# Substitutions in a minibinder against a MobA-like NTP transferase domain-containing protein

The target was a MobA-like NTP transferase domain-containing protein.

Target sequence: MQDNFGLFLGRLLEFTVSSNTNAIIIAAGLGSRLSPYTDLTPKCMLDFAGKTMLQRQIEAYRACGITDISVVRGHMADRINLPDLTYFENSDYANNNILNSLFYAEPVIRGETICGYSDILFDANVPAALLASEHDISIVVDTDWKCYYEGRIDHPIGEAENVIFDANGMVISLGKHLTLDDDVDGEFIGMFKLSARGAELFKGHFHKMKAAHWNKPFQKAAVFQKAYITDMFQSLVDDGHPVHCVTIRQGWKEIDTVEDYQKAVEALQG

Starting binder sequence: FEGWEKYLDKLDDQTLSNLFKFVIKRFKKGDHPKLKKLAEELDKIKDSLNREEIVEKFREIIEIIEQ

This is the structural model for those sequences.
């Protein structure tokens, strides 16, 4: 089913030119909760019913007409070696986190850019919905997110990157440990888009905050170097920059634990 | 394009609307004269269509492609 929708979309887009949008996949992390599966294999290179997670992400992007794809590597970098990709190296992956990891690919944060976590599986309609956004900064939010946490013992609901947004779909607050009551509107799935103007705003803000907060607290991070992407977006919102939510209802999965992996493989087979 | 409607039926209204806008955006930039012209017209009304109207516009697009 997932492949058939991507085939449908791809056929439709044959009557257009290739997208100028590029994609950046952030794949520097350790994947330690997937041991022993990740003892010799990076998380994004694990097999999911005949294709790696990274291959599946690339296919979804290509179904949307995105052919310029970059990957930020770190842990086991030489094992992430698919052809026809641009690679950037986060040599300091042991000491930083996803926001700073992304900026090892700063040369390609220009023009219309999609950025995404490497530990998610998603349908091609997810990046398609994001590409339709005309906002300078757009994030993907799943509003039917709680069902993924039922029976999920090794990744508790408090670790979700939750979002509260207003009636116009603009982010009010986001981050981990927003697990309070019915005020939470959804979960940030780890995918976002910057317009050409948004890319410049994002880079300018990153460097401003890096200069001010290096080795100092930043949003919920103890030091700027350990910031999550959600810390960056909250900082942008605090400084008056609109961040828009592109909402979805399921159609993605986060793969963090052996339980997640086994369930995802079973679903793809079945 | 057999059975294409079933792929749209699985999408909620907001996702379908976003997909429609994405497709319009891409055809406006493309080289197909009929699809480009249709997309330019649809761009003017893209925010005012309900689900049934969007599905009908997808049908028009597919009919042009299949000519």
């Amino acid at each position: 089913m997932q492949d058939n929708f991507g085939l449908f979309l791809g056929r439709l887009l044959e009557f257009t030119v290739s997208s100028n949008t590029n994609a950046i996949i952030i794949a520097a992390g350790l994947g330690s909760r997937l041991s022993p599966y990740t003892d010799l294999t990076p998380k994004c290179m694990l097999d999911f019913a005949g294709k790696t997670m990274l291959q599946r992400q690339i296919e979804a992007y290509r179904a949307c007409g995105i052919t310029d794809i970059s990957v930020v590597r770190g842990h086991m970098a030489d094992r992430i070696n698919l052809p026809d990709l641009t690679y950037f190296e986060n040599s300091d992956y042991a000491n930083n986190n996803i926001l700073n990891s992304l900026f090892y690919a700063e040369p390609v944060i220009r023009g219309e850019t999609i950025c995404g976590y490497s530990d998610i599986l998603f349908d091609a309609n997810v990046p398609a919905a994001l590409l339709a956004s005309e906002h300078d900064i757009s994030i993907v939010v799943d509003t039917d997110w709680k069902c993924y946490y039922e029976g999920r013992i090794d990744h508790p609901i408090g670790e979700a990157e939750n979002v509260i947004f207003d009636a116009n779909g603009m982010v009010i607050s986001l981050g981990k440990h927003l697990t309070l009551d019915d005020d939470v509107d959804g979960e940030f799935i780890g995918m976002f888009k910057l317009s050409a103007r948004g890319a410049e705003l994002f880079k300018g803000h990153f460097h401003k905050m890096k200069a001010a907060h290096w080795n100092k607290p930043f949003q919920k991070a103890a030091v700027f170097q350990k910031a999550y992407i959600t810390d960056m977006f909250q900082s942008l919102v605090d400084d008056g920059h609109p961040v828009h939510c592109v909402t979805i209802r399921q159609g993605w999965k986060e793969i963090d634990t052996v339980e997640d992996y086994q369930k995802a493989v079973e679903a793809l087979q079945g | 394009f057999e059975g294409w409607e079933k792929y749209l039926d699985k999408l909620d209204d907001q996702t379908l609307s976003n997909l429609f806008k994405f497709v319009i955006k891409r055809f406006k930039k493309g080289d197909h004269p009929k699809l480009k012209k249709l997309a330019e017209e649809l761009d003017k009304i893209k925010d005012s269509l309900n689900r049934e109207e969007i599905v009908e516009k997808f049908r028009e697009i597919i009919e042009i492609i299949e000519q």

All structures and binding outcomes below were computational predictions, and none was measured.

## Round 1: F58Y

Binder F58, in helix 4, only grazed target L12. With tyrosine in its place, the design ranked about the same, and the starting sequence remained the incumbent. Y58 lay against target F8, suggesting that the site had room for an added hydroxyl but little use for it.

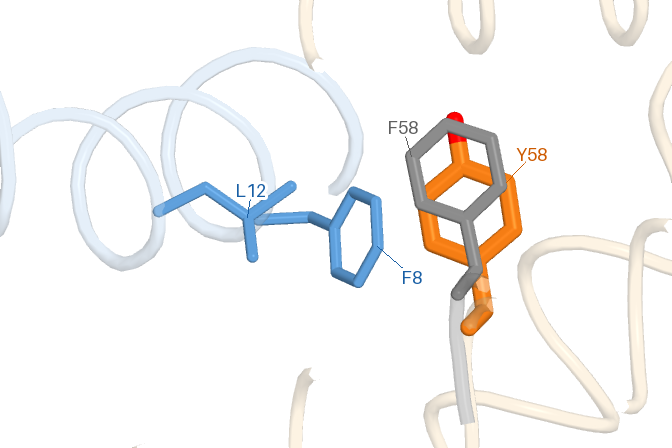
F58Y with target F8 and L12, showing the old side chain in gray, the new one in orange and target residues in blue. The close-ups each come from a single predicted structure, whose polar contacts are dashed; the description keeps to bonds found in a majority of the models.

## Round 2: L8V

In binder helix 1, L8 rested against target F8 and was shortened to valine. The modelled interaction was essentially unchanged, so leucine stayed. V8 still reached target F8, and binder L19 now touched that ring too, which may have offset the smaller side chain.

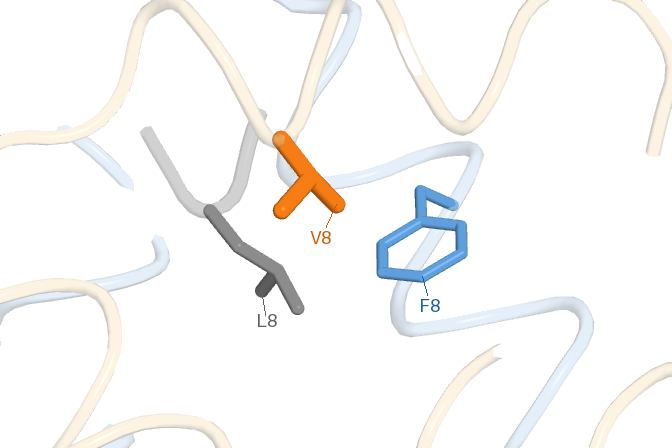
L8V beside target F8.

## Round 3: K46Y

Tyrosine replaced binder K46, a helix 3 residue in marginal contact with target E134. The variant ranked level with the incumbent and was set aside. Y46 found no consistent partner, as might be expected at a peripheral position. Elsewhere, binder D12 gained a salt bridge to target R249, while binder K25 switched its salt bridge from target E112 to E134 and lost its hydrogen bond to the target L131 backbone.

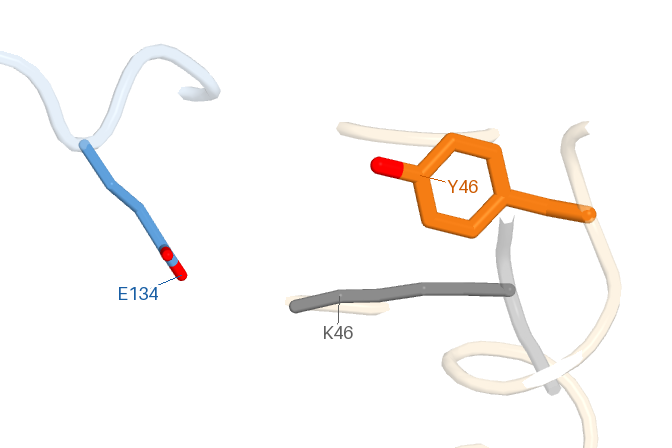
K46Y with target E134.

## Round 4: F22S

Binder F22, in helix 2, sat among target L9, L13, A128, L131 and A132. Substituting serine was predicted to destabilize the complex, and F22 was retained. The variant could not be placed reliably on the target. A small polar side chain probably left this hydrophobic pocket unfilled.

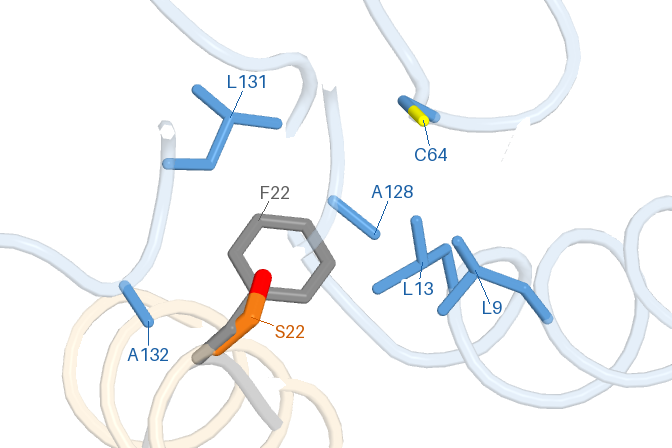
F22S among target L9, L13, C64, A128, L131 and A132.

## Round 5: W4V

Binder W4, which leaned on target F8 from helix 1, became valine. Predicted stability hardly moved, and the incumbent stood. V4 made no lasting contact with the target, so the tryptophan's packing seemed dispensable, perhaps because other binder residues also covered F8.

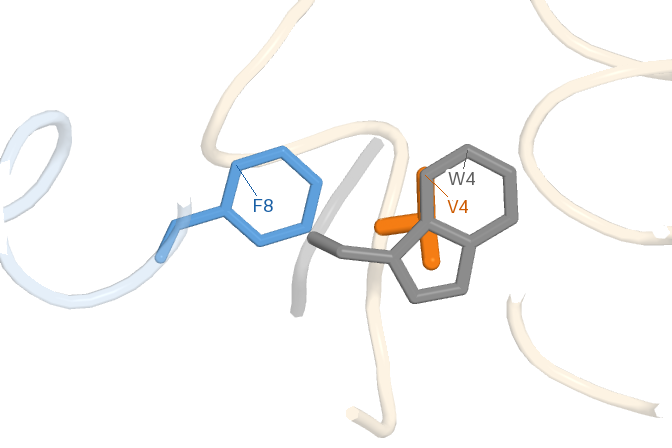
W4V with target F8.

## Round 6: Y7E

Y7, in binder helix 1, contacted target N4 and F8 and was exchanged for glutamate. The modelled interaction got stronger, and this variant became the incumbent.

E7 kept the contact with target N4 but left F8, against which binder F58 now packed. Binder F22 gained target C64 and lost A132. A negative charge may have suited this spot near the start of a target helix, where the backbone carries partial positive charge, although no salt bridge appeared.

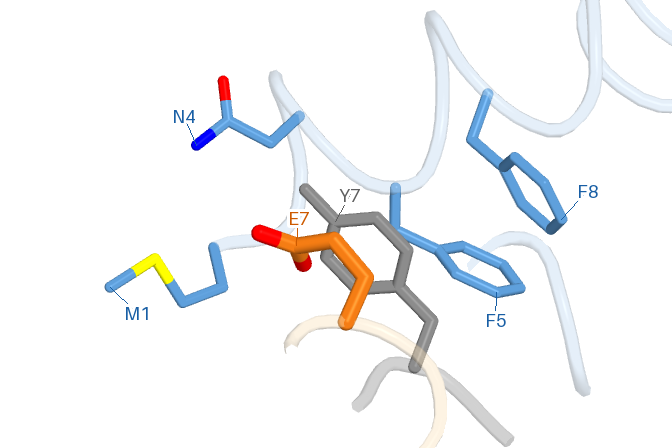
Y7E with target M1, N4, F5 and F8.

## Round 7: D12W

Binder D12, in the loop between helices 1 and 2, lay against target R249. With tryptophan there, the design ranked far worse than the incumbent and was dropped. No dependable binding pose emerged. The bulky ring may not have fitted, and the substitution also removed a negative charge beside the arginine.

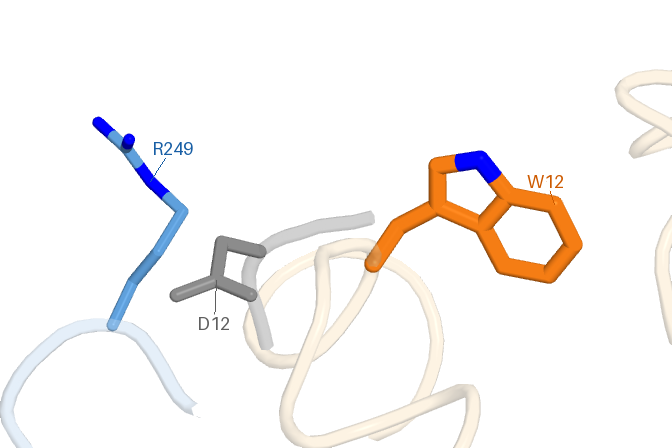
D12W with target R249, the variant laid onto the earlier design's pose.

## Round 8: N18S

Serine was tried at binder N18, a helix 2 residue that touched target A129 and hydrogen-bonded to the target T247 backbone. The ranking stayed about the same, and the substitution was not kept. S18 held on to A129 without the hydrogen bond. Either that bond mattered little, or added packing compensated: binder E7, F22 and V23 picked up target F5, A132 and L12, respectively.

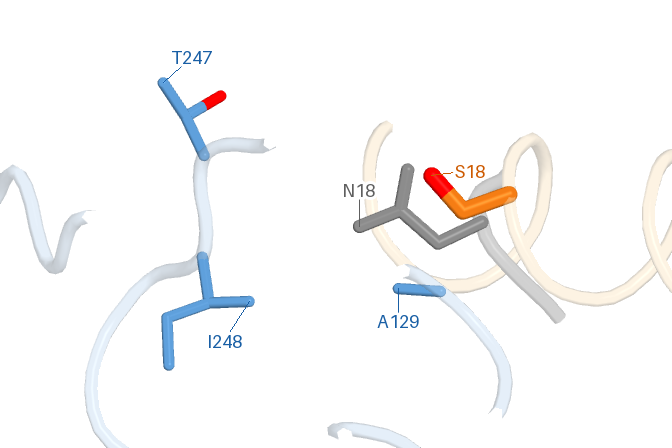
N18S with target A129, T247 and I248.

## Round 9: I61V

I61, in binder helix 4, just brushed target L12 and was trimmed to valine. This had no appreciable effect on the modelled interaction, leaving the incumbent in place. V61 made the same glancing contact, so the missing methyl group had probably contributed little.

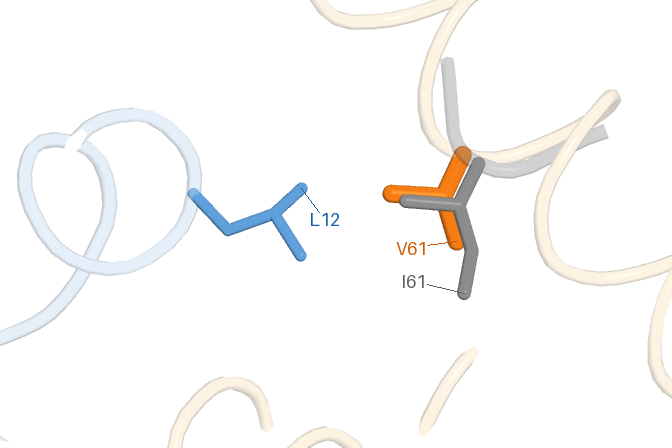
I61V with target L12.

## Round 10: F1Q

F1, in the binder's N-terminal loop, packed against target F8, R11 and L12. Changing it to glutamine weakened the modelled interaction, and phenylalanine stayed. The variant's pose was too uncertain to assign contacts. A flexible amide was presumably a poor replacement for a ring on this largely nonpolar helix face.

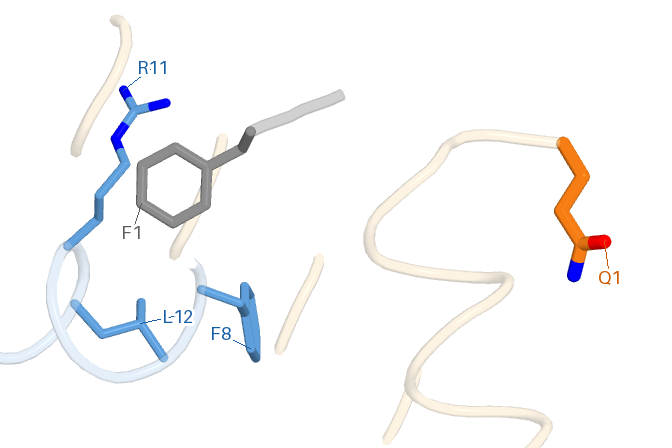
F1Q with target F8, R11 and L12, the variant superimposed on the earlier design's pose.

## Round 11: N18D

Binder N18, still touching target A129 and hydrogen-bonded to the T247 backbone, was changed to aspartate. The substitution was predicted to stabilize the complex and joined Y7E in the incumbent.

D18 kept the A129 contact but not the hydrogen bond. Binder E7, L11 and F22 gained target F5, N125 and A132, respectively, and binder K25 lost a hydrogen bond to the target S133 backbone. Serine had produced several of the same changes without benefit, so the negative charge or the new L11 contact may have made the difference. The contacts did not settle which.

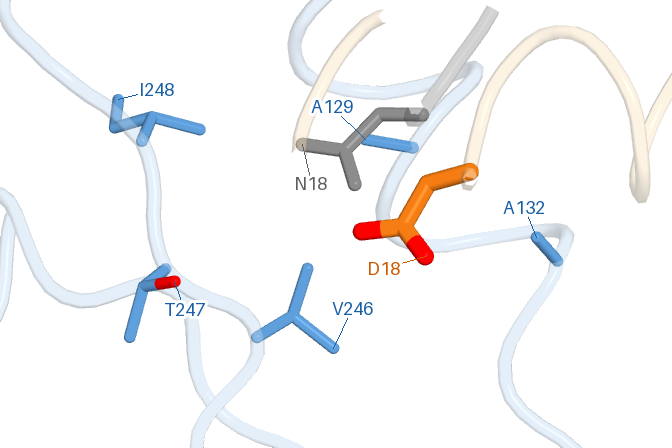
N18D with target A129, A132, V246, T247 and I248.

## Round 12: L19V

Valine replaced binder L19, which met target F5 from helix 2. The design ranked far better, and L19V was carried forward with Y7E and N18D.

Although smaller, V19 touched target N125 as well as F5. Binder D12 gained a hydrogen bond to the target R249 backbone, and binder V23 settled against target L12. The shorter side chain plausibly let helix 2 and the preceding loop sit closer to the target.

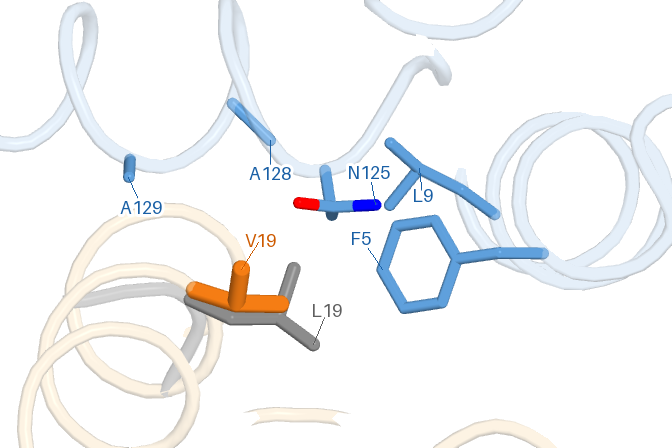
L19V with target F5, L9, N125, A128 and A129.

## Round 13: E7N

Binder E7, by now in contact with target N4 and F5, became asparagine. The modelled interaction got weaker, so the incumbent kept glutamate.

N7 touched target N4, F5 and F8. Elsewhere, binder V23 left target L12, and the hydrogen bonds from binder D12 and R26 to target R249 and T16, respectively, disappeared. Tyrosine and asparagine were both neutral, both touched F8 and both ranked below glutamate, suggesting that charge mattered more here than extra contact.

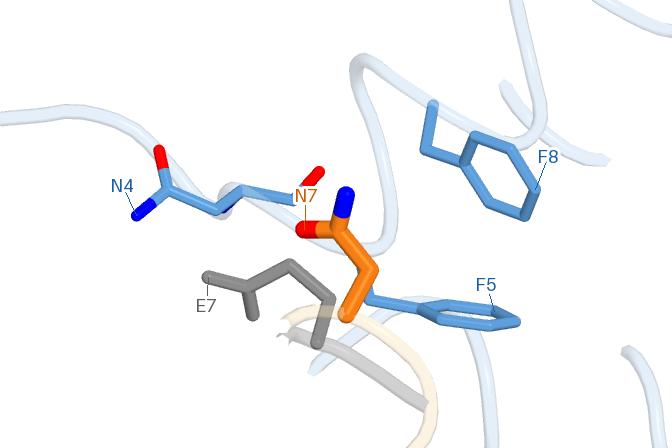
E7N with target N4, F5 and F8.

## Round 14: F58L

In the incumbent, binder F58 rested on target F8 and L12. The leucine variant ranked worse and was discarded. L58 had no persistent contact with the target. Since tyrosine had been tolerated in the starting design, the position appeared to need the reach of an aromatic ring.

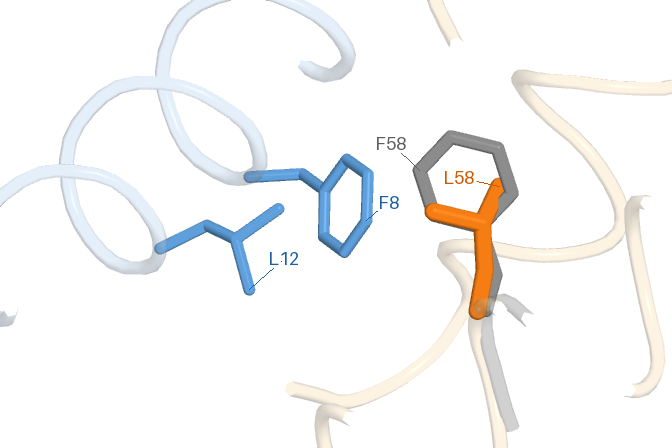
F58L with target F8 and L12.

## Round 15: F22W

Binder F22, enclosed by target L9, L13, C64, A128, L131 and A132, was enlarged to tryptophan. This was predicted to destabilize the complex, and the incumbent was retained.

W22 reached target S19 and hydrogen-bonded to the C64 backbone, but no longer touched L9 or L13. Binder R26 lost its hydrogen bonds to target T16 and C64 while gaining one to the S18 backbone, and binder D12 lost its bond to target R249. Taken with F22S, this pointed to a pocket sized for phenylalanine.

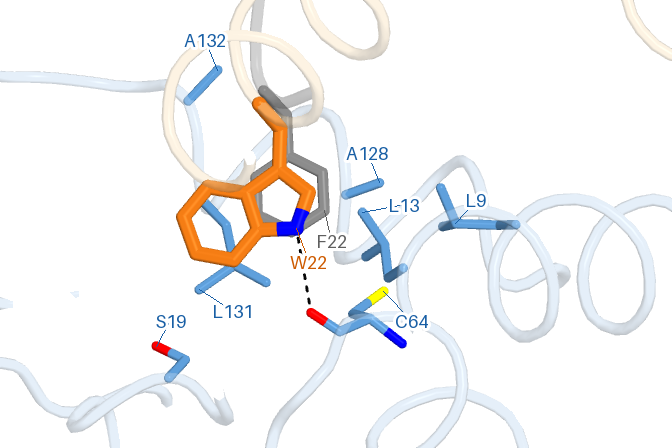
F22W among target L9, L13, S19, C64, A128, L131 and A132.

## The design with Y7E, N18D and L19V

The best design in the series carried Y7E, N18D and L19V. It ranked far better than the start, and its interface was predicted with confidence.

Final binder sequence: FEGWEKELDKLDDQTLSDVFKFVIKRFKKGDHPKLKKLAEELDKIKDSLNREEIVEKFREIIEIIEQ

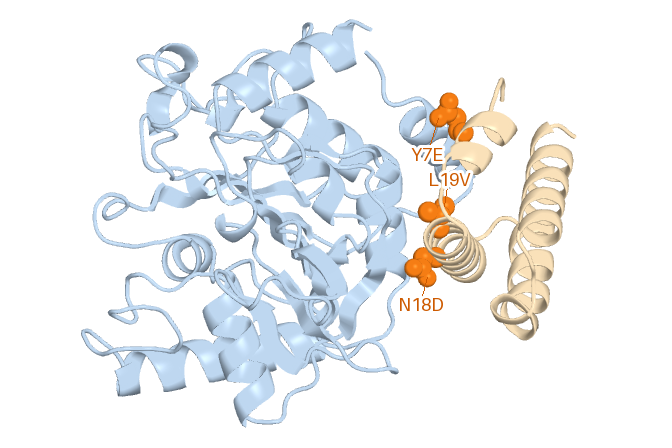
The whole final complex, with the target in pale blue, the binder in pale orange and the side chains that differ from the start as orange spheres.

## What the predictions favored

The predictions favored nonpolar coverage of the target helix bearing F5, F8, L9, L12, L13 and F15. On the binder, that meant phenylalanine at position 1, an aromatic ring at 58, a compact valine at 19, and phenylalanine at 22, in the pocket between that helix and target A128, L131 and A132. Binder R26 supplied hydrogen bonds and F27 further packing, though neither was varied.

Acidic side chains were preferred at binder positions 7 and 18, and aspartate ranked far above tryptophan at 12, beside target R249. The substitutions tried at binder positions 4, 8, 46 and 61 made little difference.

The binder choices to avoid, by these predictions, were serine or tryptophan at 22, glutamine at 1, leucine at 19 or 58, tryptophan at 12, and the neutral residues tried at 7 and 18.